The surface covered by this nanobody is a short helix and its neighbouring loops on an XcyI family restriction endonuclease from Enterobacterales. All structures and binding outcomes here are computer predictions, not measurements.

Target sequence: MRESAIEVNSATGRPFLIEFAPDPDIIIREEMEHQHYRNVVAIEVKSGTDVSNIHNRIGEAEKSHQKARQRGFTECWTVVNVGRLDMVKARSESPSTDRFYSLAALSLRAGDEYDDFRRRVLSLTAIPSAPLTKT

Starting nanobody: EVQLVESGGGLVQAGESLRLSCAASGSTSGINYRGWYRQPPGKQREGVAAILSDGSTYYAESVKGRFAISKANAKNTVYLQMNSLRPEDTAVYYCKVIRGSTSYWGQGTQVTVSS

A model of the two together, with the target as the first chain:
Amino acid sequence: MRESAIEVNSATGRPFLIEFAPDPDIIIREEMEHQHYRNVVAIEVKSGTDVSNIHNRIGEAEKSHQKARQRGFTECWTVVNVGRLDMVKARSESPSTDRFYSLAALSLRAGDEYDDFRRRVLSLTAIPSAPLTKT
Amino acid sequence: EVQLVESGGGLVQAGESLRLSCAASGSTSGINYRGWYRQPPGKQREGVAAILSDGSTYYAESVKGRFAISKANAKNTVYLQMNSLRPEDTAVYYCKVIRGSTSYWGQGTQVTVSS
Repeated sequence: MRESAIEVNSATGRPFLIEFAPDPDIIIREEMEHQHYRNVVAIEVKSGTDVSNIHNRIGEAEKSHQKARQRGFTECWTVVNVGRLDMVKARSESPSTDRFYSLAALSLRAGDEYDDFRRRVLSLTAIPSAPLTKT
Repeated sequence: EVQLVESGGGLVQAGESLRLSCAASGSTSGINYRGWYRQPPGKQREGVAAILSDGSTYYAESVKGRFAISKANAKNTVYLQMNSLRPEDTAVYYCKVIRGSTSYWGQGTQVTVSS
């Protein structure tokens, strides 16, 4: 497994790190003084398209989110790659998920769901309305 | 490896319709996302519509109700039906597919809508 990270500067001058790792899949953290970090968002991405398996994968995300909460992450998000998700069931399987997003909506980078995702990232990181830097 | 070829662009008058096609070839099994994007003159590329393997569709607000995305799985082809075209729909239209974790783009097809 290879880690990769994107560093983005906030309006306050503190860098934010967006890190790609196997558990959780994506994290956003703020770098504080002396390599101390504030954990902000933990994101689990369930990229499988099999609707019959999605609820098992949401249960896996719940376990990861519980660990992320213990590590001090304040927001836990689950990204799914199916279009027809039973939200009542999904919520019951992962009460630790603050937000569900569809991978297709995020990939399109348009529409209400993407706009909500973008707004929340910017709000939680205090980044001006500039594009995020990629690795 | 996936190759994408868009077709169906052209010059039309406002209010008219066009249908774009994007044919995929190569290693096409496992494609889970098919989308259309556009780049208006002097602007950044923006999303237009997407369709998933299960038939679910997503649209940019500016095209909702006027554009329809569809697919023909047997032909590995995704379509964009563009109705009630407006001059602001003028752009190069790009097809994108995602297979596994890899994105593939077509070369683009020009759509010009005159008033």

Numbering runs sequentially along each chain, not by an antibody scheme. At the start, binder Tyr33, Tyr37, Ala50, Leu52 and Tyr58 face the target helix around Ala104 and Leu108, while binder Asp54 and Ser56 meet the target loop at Gly83. Each mutant is made from and compared with the reference, the best design so far.

## Mutant 1: N32T+Y58N

Binder Asn32 in CDR1 touches target Thr49, and Tyr58 in CDR2 lies against target Ser102, Ala104 and Ala105. What's the binding verdict on N32T+Y58N?

Unfavorable: predicted binding is weaker, and the reference stays. The mutant cannot be placed reliably on the target, so contacts cannot tell us which substitution is responsible.

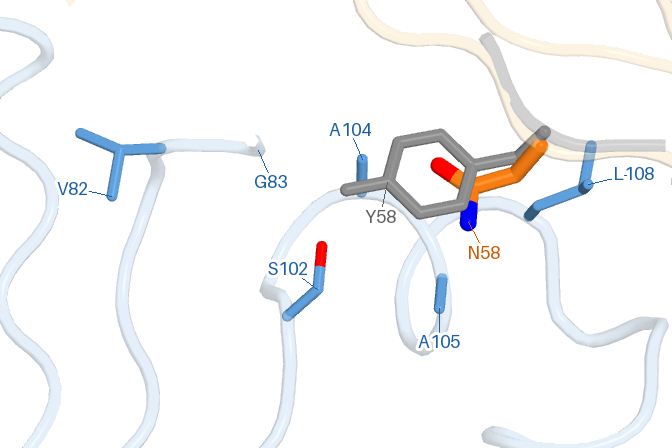
Y58N near target Ser102, Ala104 and Ala105, with the old side chain gray, the new one orange and target residues blue. These views use one predicted model apiece and draw its polar contacts as dashes; the discussion ignores those that don't recur across predictions.

## Mutant 2: S56R

Binder Ser56 in CDR2 rests against target Gly83. Would you expect S56R to destabilise the complex?

Yes, the complex is predicted to be greatly destabilised, and the substitution is dropped. No dependable structure emerges, but a long, positive arginine may crowd the loop or repel target Arg84.

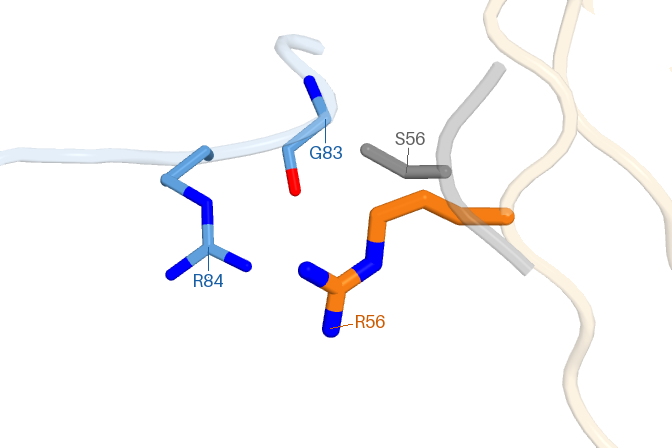
S56R beside target Gly83 and Arg84.

## Mutant 3: Y58I

Binder Tyr58 covers target Ser102, Ala104 and Ala105. Is binding worse or better with Y58I?

Better, by prediction, and this mutant becomes the reference. Ile58 gives up target Ser102, keeps both alanines and reaches Leu108. A branched aliphatic side chain probably fits this nonpolar helix face more closely than a flat ring.

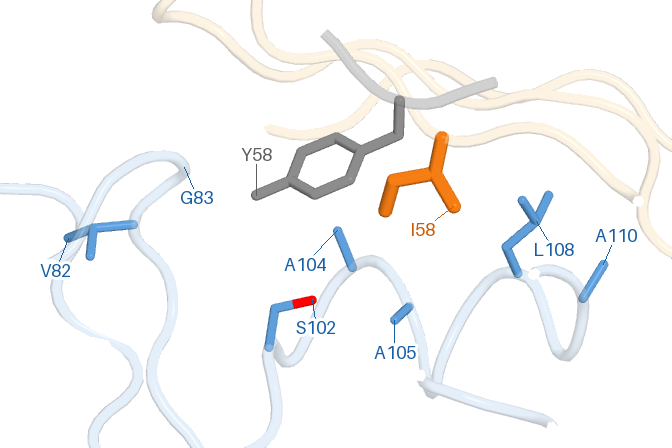
Y58I with target Ser102, Ala104, Ala105 and Leu108.

## Mutant 4: A50V

Binder Ala50 in CDR2 touches target Leu108. What's the verdict on A50V?

Unfavorable: computed binding weakens, so alanine stays. Val50 meets the same leucine, and the contacts do not explain the loss. There may be too little room for extra methyl groups.

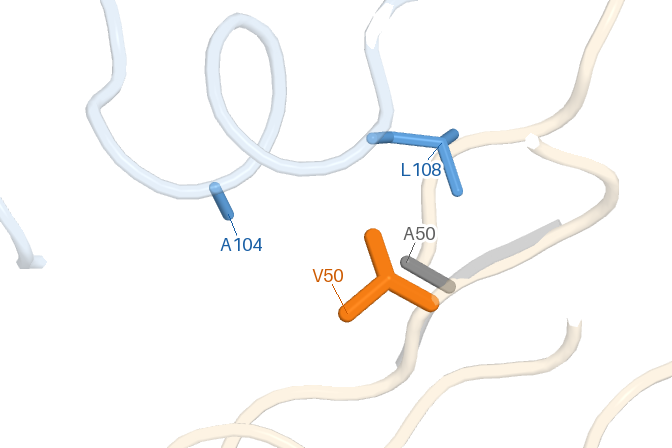
A50V beside target Ala104 and Leu108.

## Mutant 5: Y33P+L52V

Binder Tyr33 in CDR1 contacts target Ala104 and Ser107, and Leu52 in CDR2 shares that alanine. Would you expect Y33P+L52V to destabilise the complex?

No, predicted stability stays about the same, and the reference is kept. Pro33 retains only target Ala104, while Val52 moves to target Val82 and Gly83. Binder Asn32 gains hydrogen bonds to target Asn81, so better loop contact may offset poorer helix coverage.

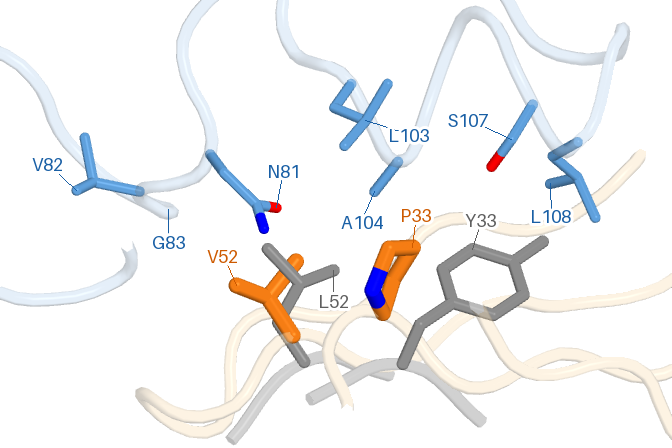
Y33P+L52V with target Asn81, Val82, Gly83, Ala104 and Ser107.

## Mutant 6: I58N

Binder Ile58 sits against target Ala104, Ala105 and Leu108. Is binding worse or better with I58N?

Far worse in the prediction, so isoleucine stays. The mutant's placement is uncertain, but asparagine is similar in size, which suggests that the trouble is a polar amide on a nonpolar patch.

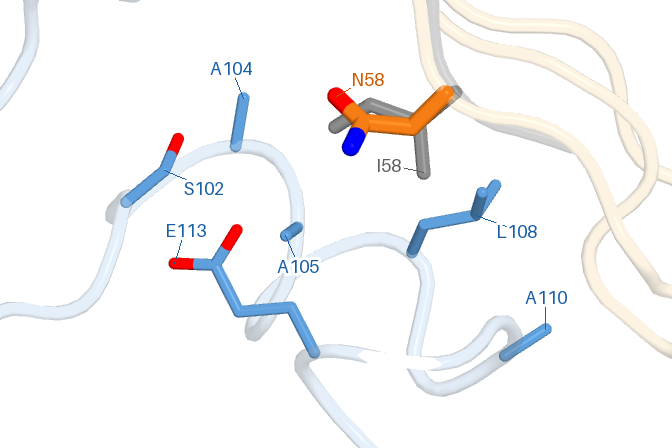
I58N near target Ala104, Ala105 and Leu108.

## Mutant 7: I58W+S101F

While binder Ile58 covers the target helix, Ser101 in CDR3 has no consistent partner. What's the binding verdict on I58W+S101F?

Unfavorable: modelled binding is much weaker, and neither substitution is kept. Tryptophan may be too bulky here, but there is no reliable structure, and Phe101 could also contribute.

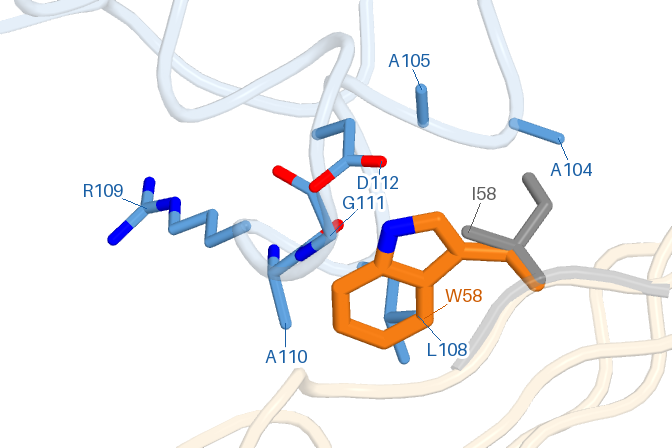
I58W superimposed on the reference's pose, near target Ala104, Ala105 and Leu108.

## Mutant 8: Y33F+I98W

Binder Tyr33 touches target Ala104 and Ser107, and Ile98 in CDR3 only grazes that serine. Would you expect Y33F+I98W to destabilise the complex?

Yes, lower stability is predicted, and the reference stands. Trp98 spreads over target Leu103, Ala104 and Ser107, while Phe33 keeps only Ala104. The rings may compete for the same surface, though their effects cannot be separated.

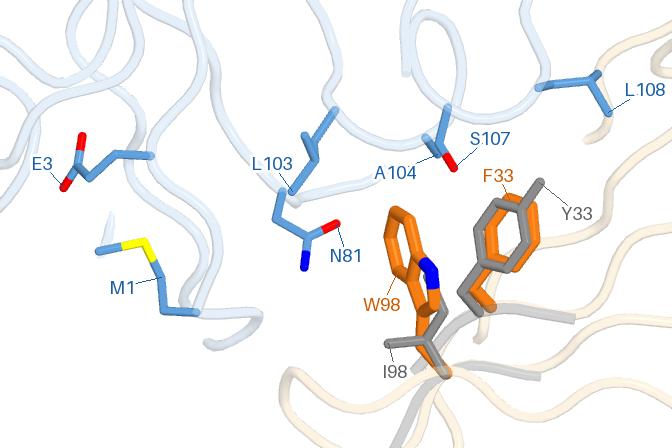
Y33F+I98W with target Leu103, Ala104 and Ser107.

## Mutant 9: Y33F+L52H

Binder Tyr33 and Leu52 both meet target Ala104, and the tyrosine also touches Ser107. Is binding worse or better with Y33F+L52H?

Predicted binding is better, and both substitutions enter the reference. Phe33 covers target Ala104, Ser107 and now Leu108, while His52 turns to target Val82 and Gly83. Binder Asn32 leaves target Thr49 and hydrogen bonds through its backbone to Asn81. The pair may divide the surface more effectively, with one ring on the helix and the other on the loop.

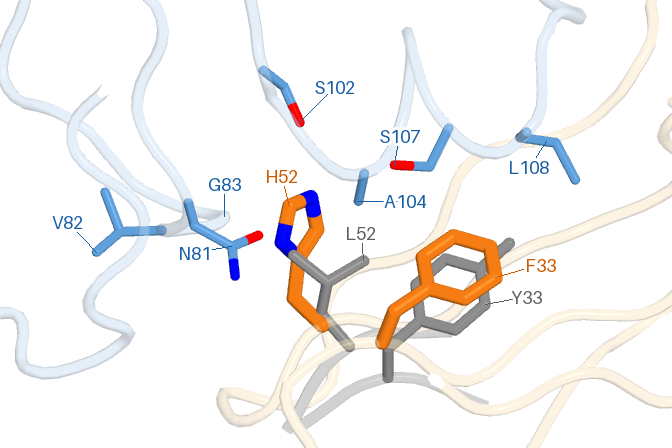
Y33F+L52H with target Val82, Gly83, Ala104, Ser107 and Leu108.

## Mutant 10: H52L

Binder His52 lies against target Val82 and Gly83. What's the verdict on H52L, which restores leucine while keeping Phe33?

Unfavorable: weaker binding is predicted, so histidine stays. Leu52 returns to target Ala104, and binder Asn32 loses its bond to target Asn81. This isolates a contribution from histidine, whose polar ring probably suits the loop's exposed backbone.

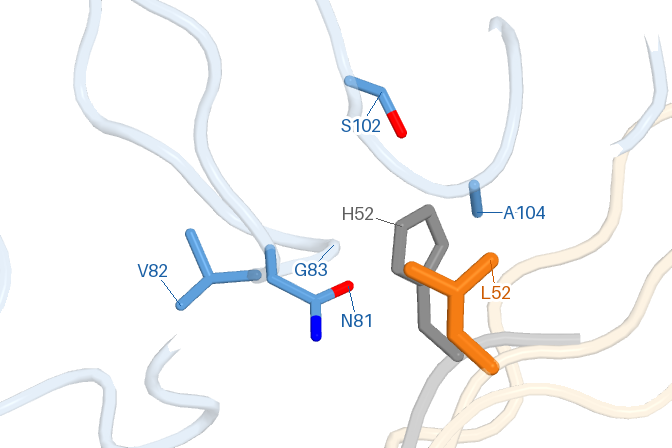
H52L among target Asn81, Val82, Gly83 and Ala104.

## Mutant 11: N32R+S53N

The backbone of binder Asn32 bonds to target Asn81, and Ser53 in CDR2 just brushes target Thr49. Would you expect N32R+S53N to destabilise the complex?

No, the complex is predicted to be stabilised, making this the new reference. Arg32 keeps the backbone bond, and Asn53 settles against target Thr49 with a hydrogen bond. Binder His52 gains a bond to the backbone of target Gly83, and Ser56 touches that glycine, although Asp54 loses a salt bridge to target Arg84. The longer reach of Asn53 plausibly helps, but neither substitution is tested alone.

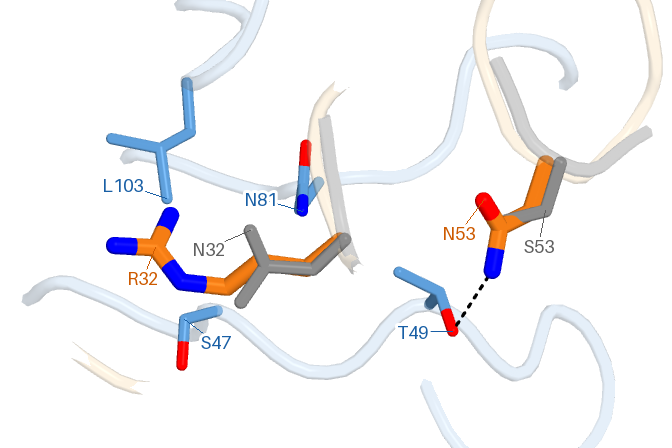
N32R+S53N near target Ser47, Thr49 and Asn81.

## Mutant 12: A50F

The methyl group of binder Ala50 faces target Leu108. Is binding worse or better with A50F?

Much worse, as computed, and alanine is retained. No trustworthy placement is found, but the penalty grows from valine to phenylalanine, suggesting a tight space.

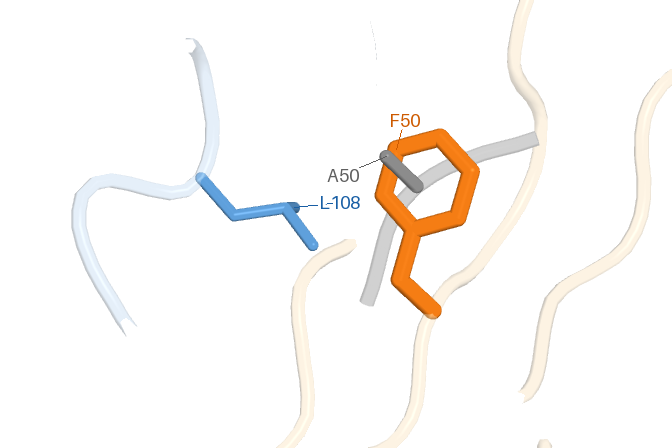
A50F beside target Leu108.

## Mutant 13: N53D+D54S

In CDR2, binder Asn53 hydrogen bonds to target Thr49, and Asp54 to the backbone of target Gly83 and Arg84. What's the binding verdict on N53D+D54S?

Unfavorable: predicted binding is far weaker, and the pair is discarded. Asp53 still bonds to target Thr49, but Ser54 scarcely reaches Gly83. Binder His52 and Ser56 find new bonds to the loop backbone, while the links from His52 to target Ser102 and from binder Lys64 to target Asp112 disappear. Losing the Asp54 bonds is a likely cause, though the new charge at position 53 may matter too.

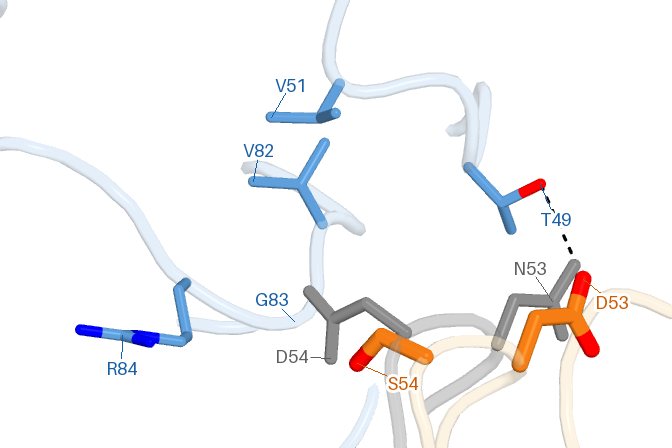
N53D+D54S with target Thr49, Gly83 and Arg84.

## Mutant 14: H52F+Y59L

Binder His52 touches target Val82 and hydrogen bonds to Gly83 and Ser102, while Tyr59 in CDR2 only skims target Gly111. Would you expect H52F+Y59L to destabilise the complex?

Yes, a large loss of stability is predicted, and the reference holds. Phenylalanine cannot make histidine's hydrogen bonds, which may explain this, but the bound arrangement is uncertain and Y59L could share the blame.

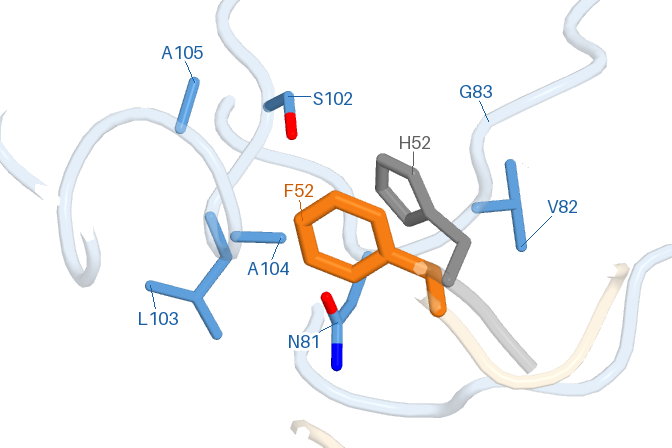
H52F superimposed on the reference's pose, near target Val82, Gly83 and Ser102.

## Mutant 15: I58N

Binder Ile58 still contacts target Ala104, Ala105 and Leu108. Now that CDR1 and CDR2 have changed, is binding worse or better with I58N?

Again it is predicted to be far worse, so isoleucine remains. Asn58 touches only target Ala105, and binder Phe33 loses target Leu108. Binder His52 shifts to target Ala104, giving up Val82 and its bond to Gly83. Nonpolar packing at position 58 seems to hold its neighbours in place too.

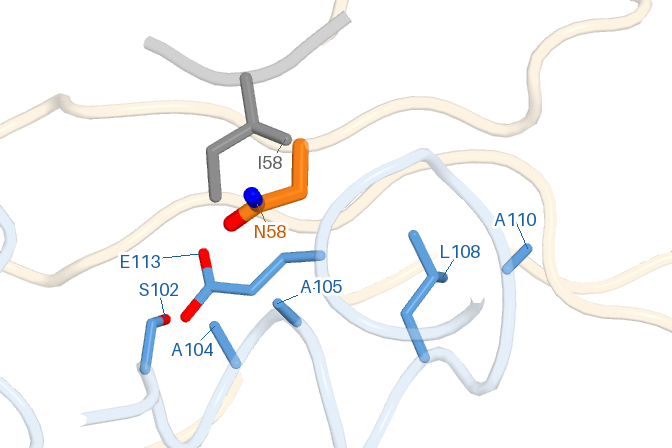
I58N with target Ser102, Ala104, Ala105 and Leu108.

## What this target wants

The best design is mutant 11, carrying N32R+Y33F+L52H+S53N+Y58I. It is predicted to bind far better than the start, with moderate confidence in the modelled interface.

Final sequence: EVQLVESGGGLVQAGESLRLSCAASGSTSGIRFRGWYRQPPGKQREGVAAIHNDGSTIYAESVKGRFAISKANAKNTVYLQMNSLRPEDTAVYYCKVIRGSTSYWGQGTQVTVSS

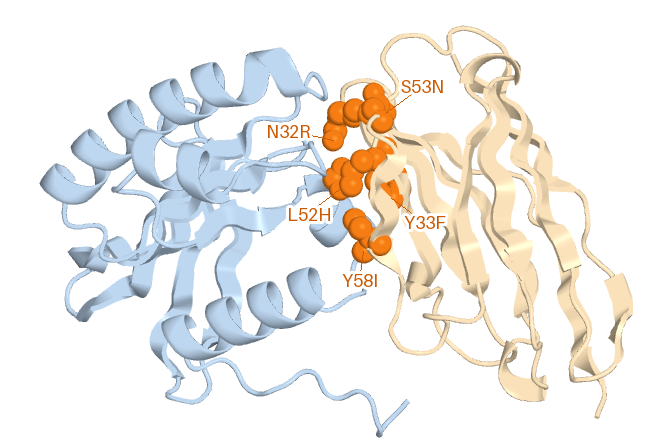
The whole final complex, with the target pale blue, the binder pale orange and side chains that differ from the start as orange spheres.

On the target helix, the predictions favor fitted nonpolar side chains around Ala104, Ala105 and Leu108: isoleucine at binder position 58, a small alanine at 50, and phenylalanine at 33 when paired with His52. From the binder framework, Tyr37 bonds to the backbone of target Ser107, and Lys64 forms a salt bridge with target Asp112, though neither is varied.

On the loops, they favor hydrogen bonding: binder His52 to target Gly83 and nearby Ser102, Asp54 to target Gly83 and Arg84, Asn53 to target Thr49, and the backbone at position 32 to target Asn81. Of the new residues, Ile58 and His52 have the clearest support, since single substitutions test them.

The predictions argue against bulk at binder position 50, leucine in place of His52, arginine at 56 and asparagine at 58. Paired substitutions also suggest caution with tryptophan at 58 or 98, phenylalanine at 52, and removal of Asp54.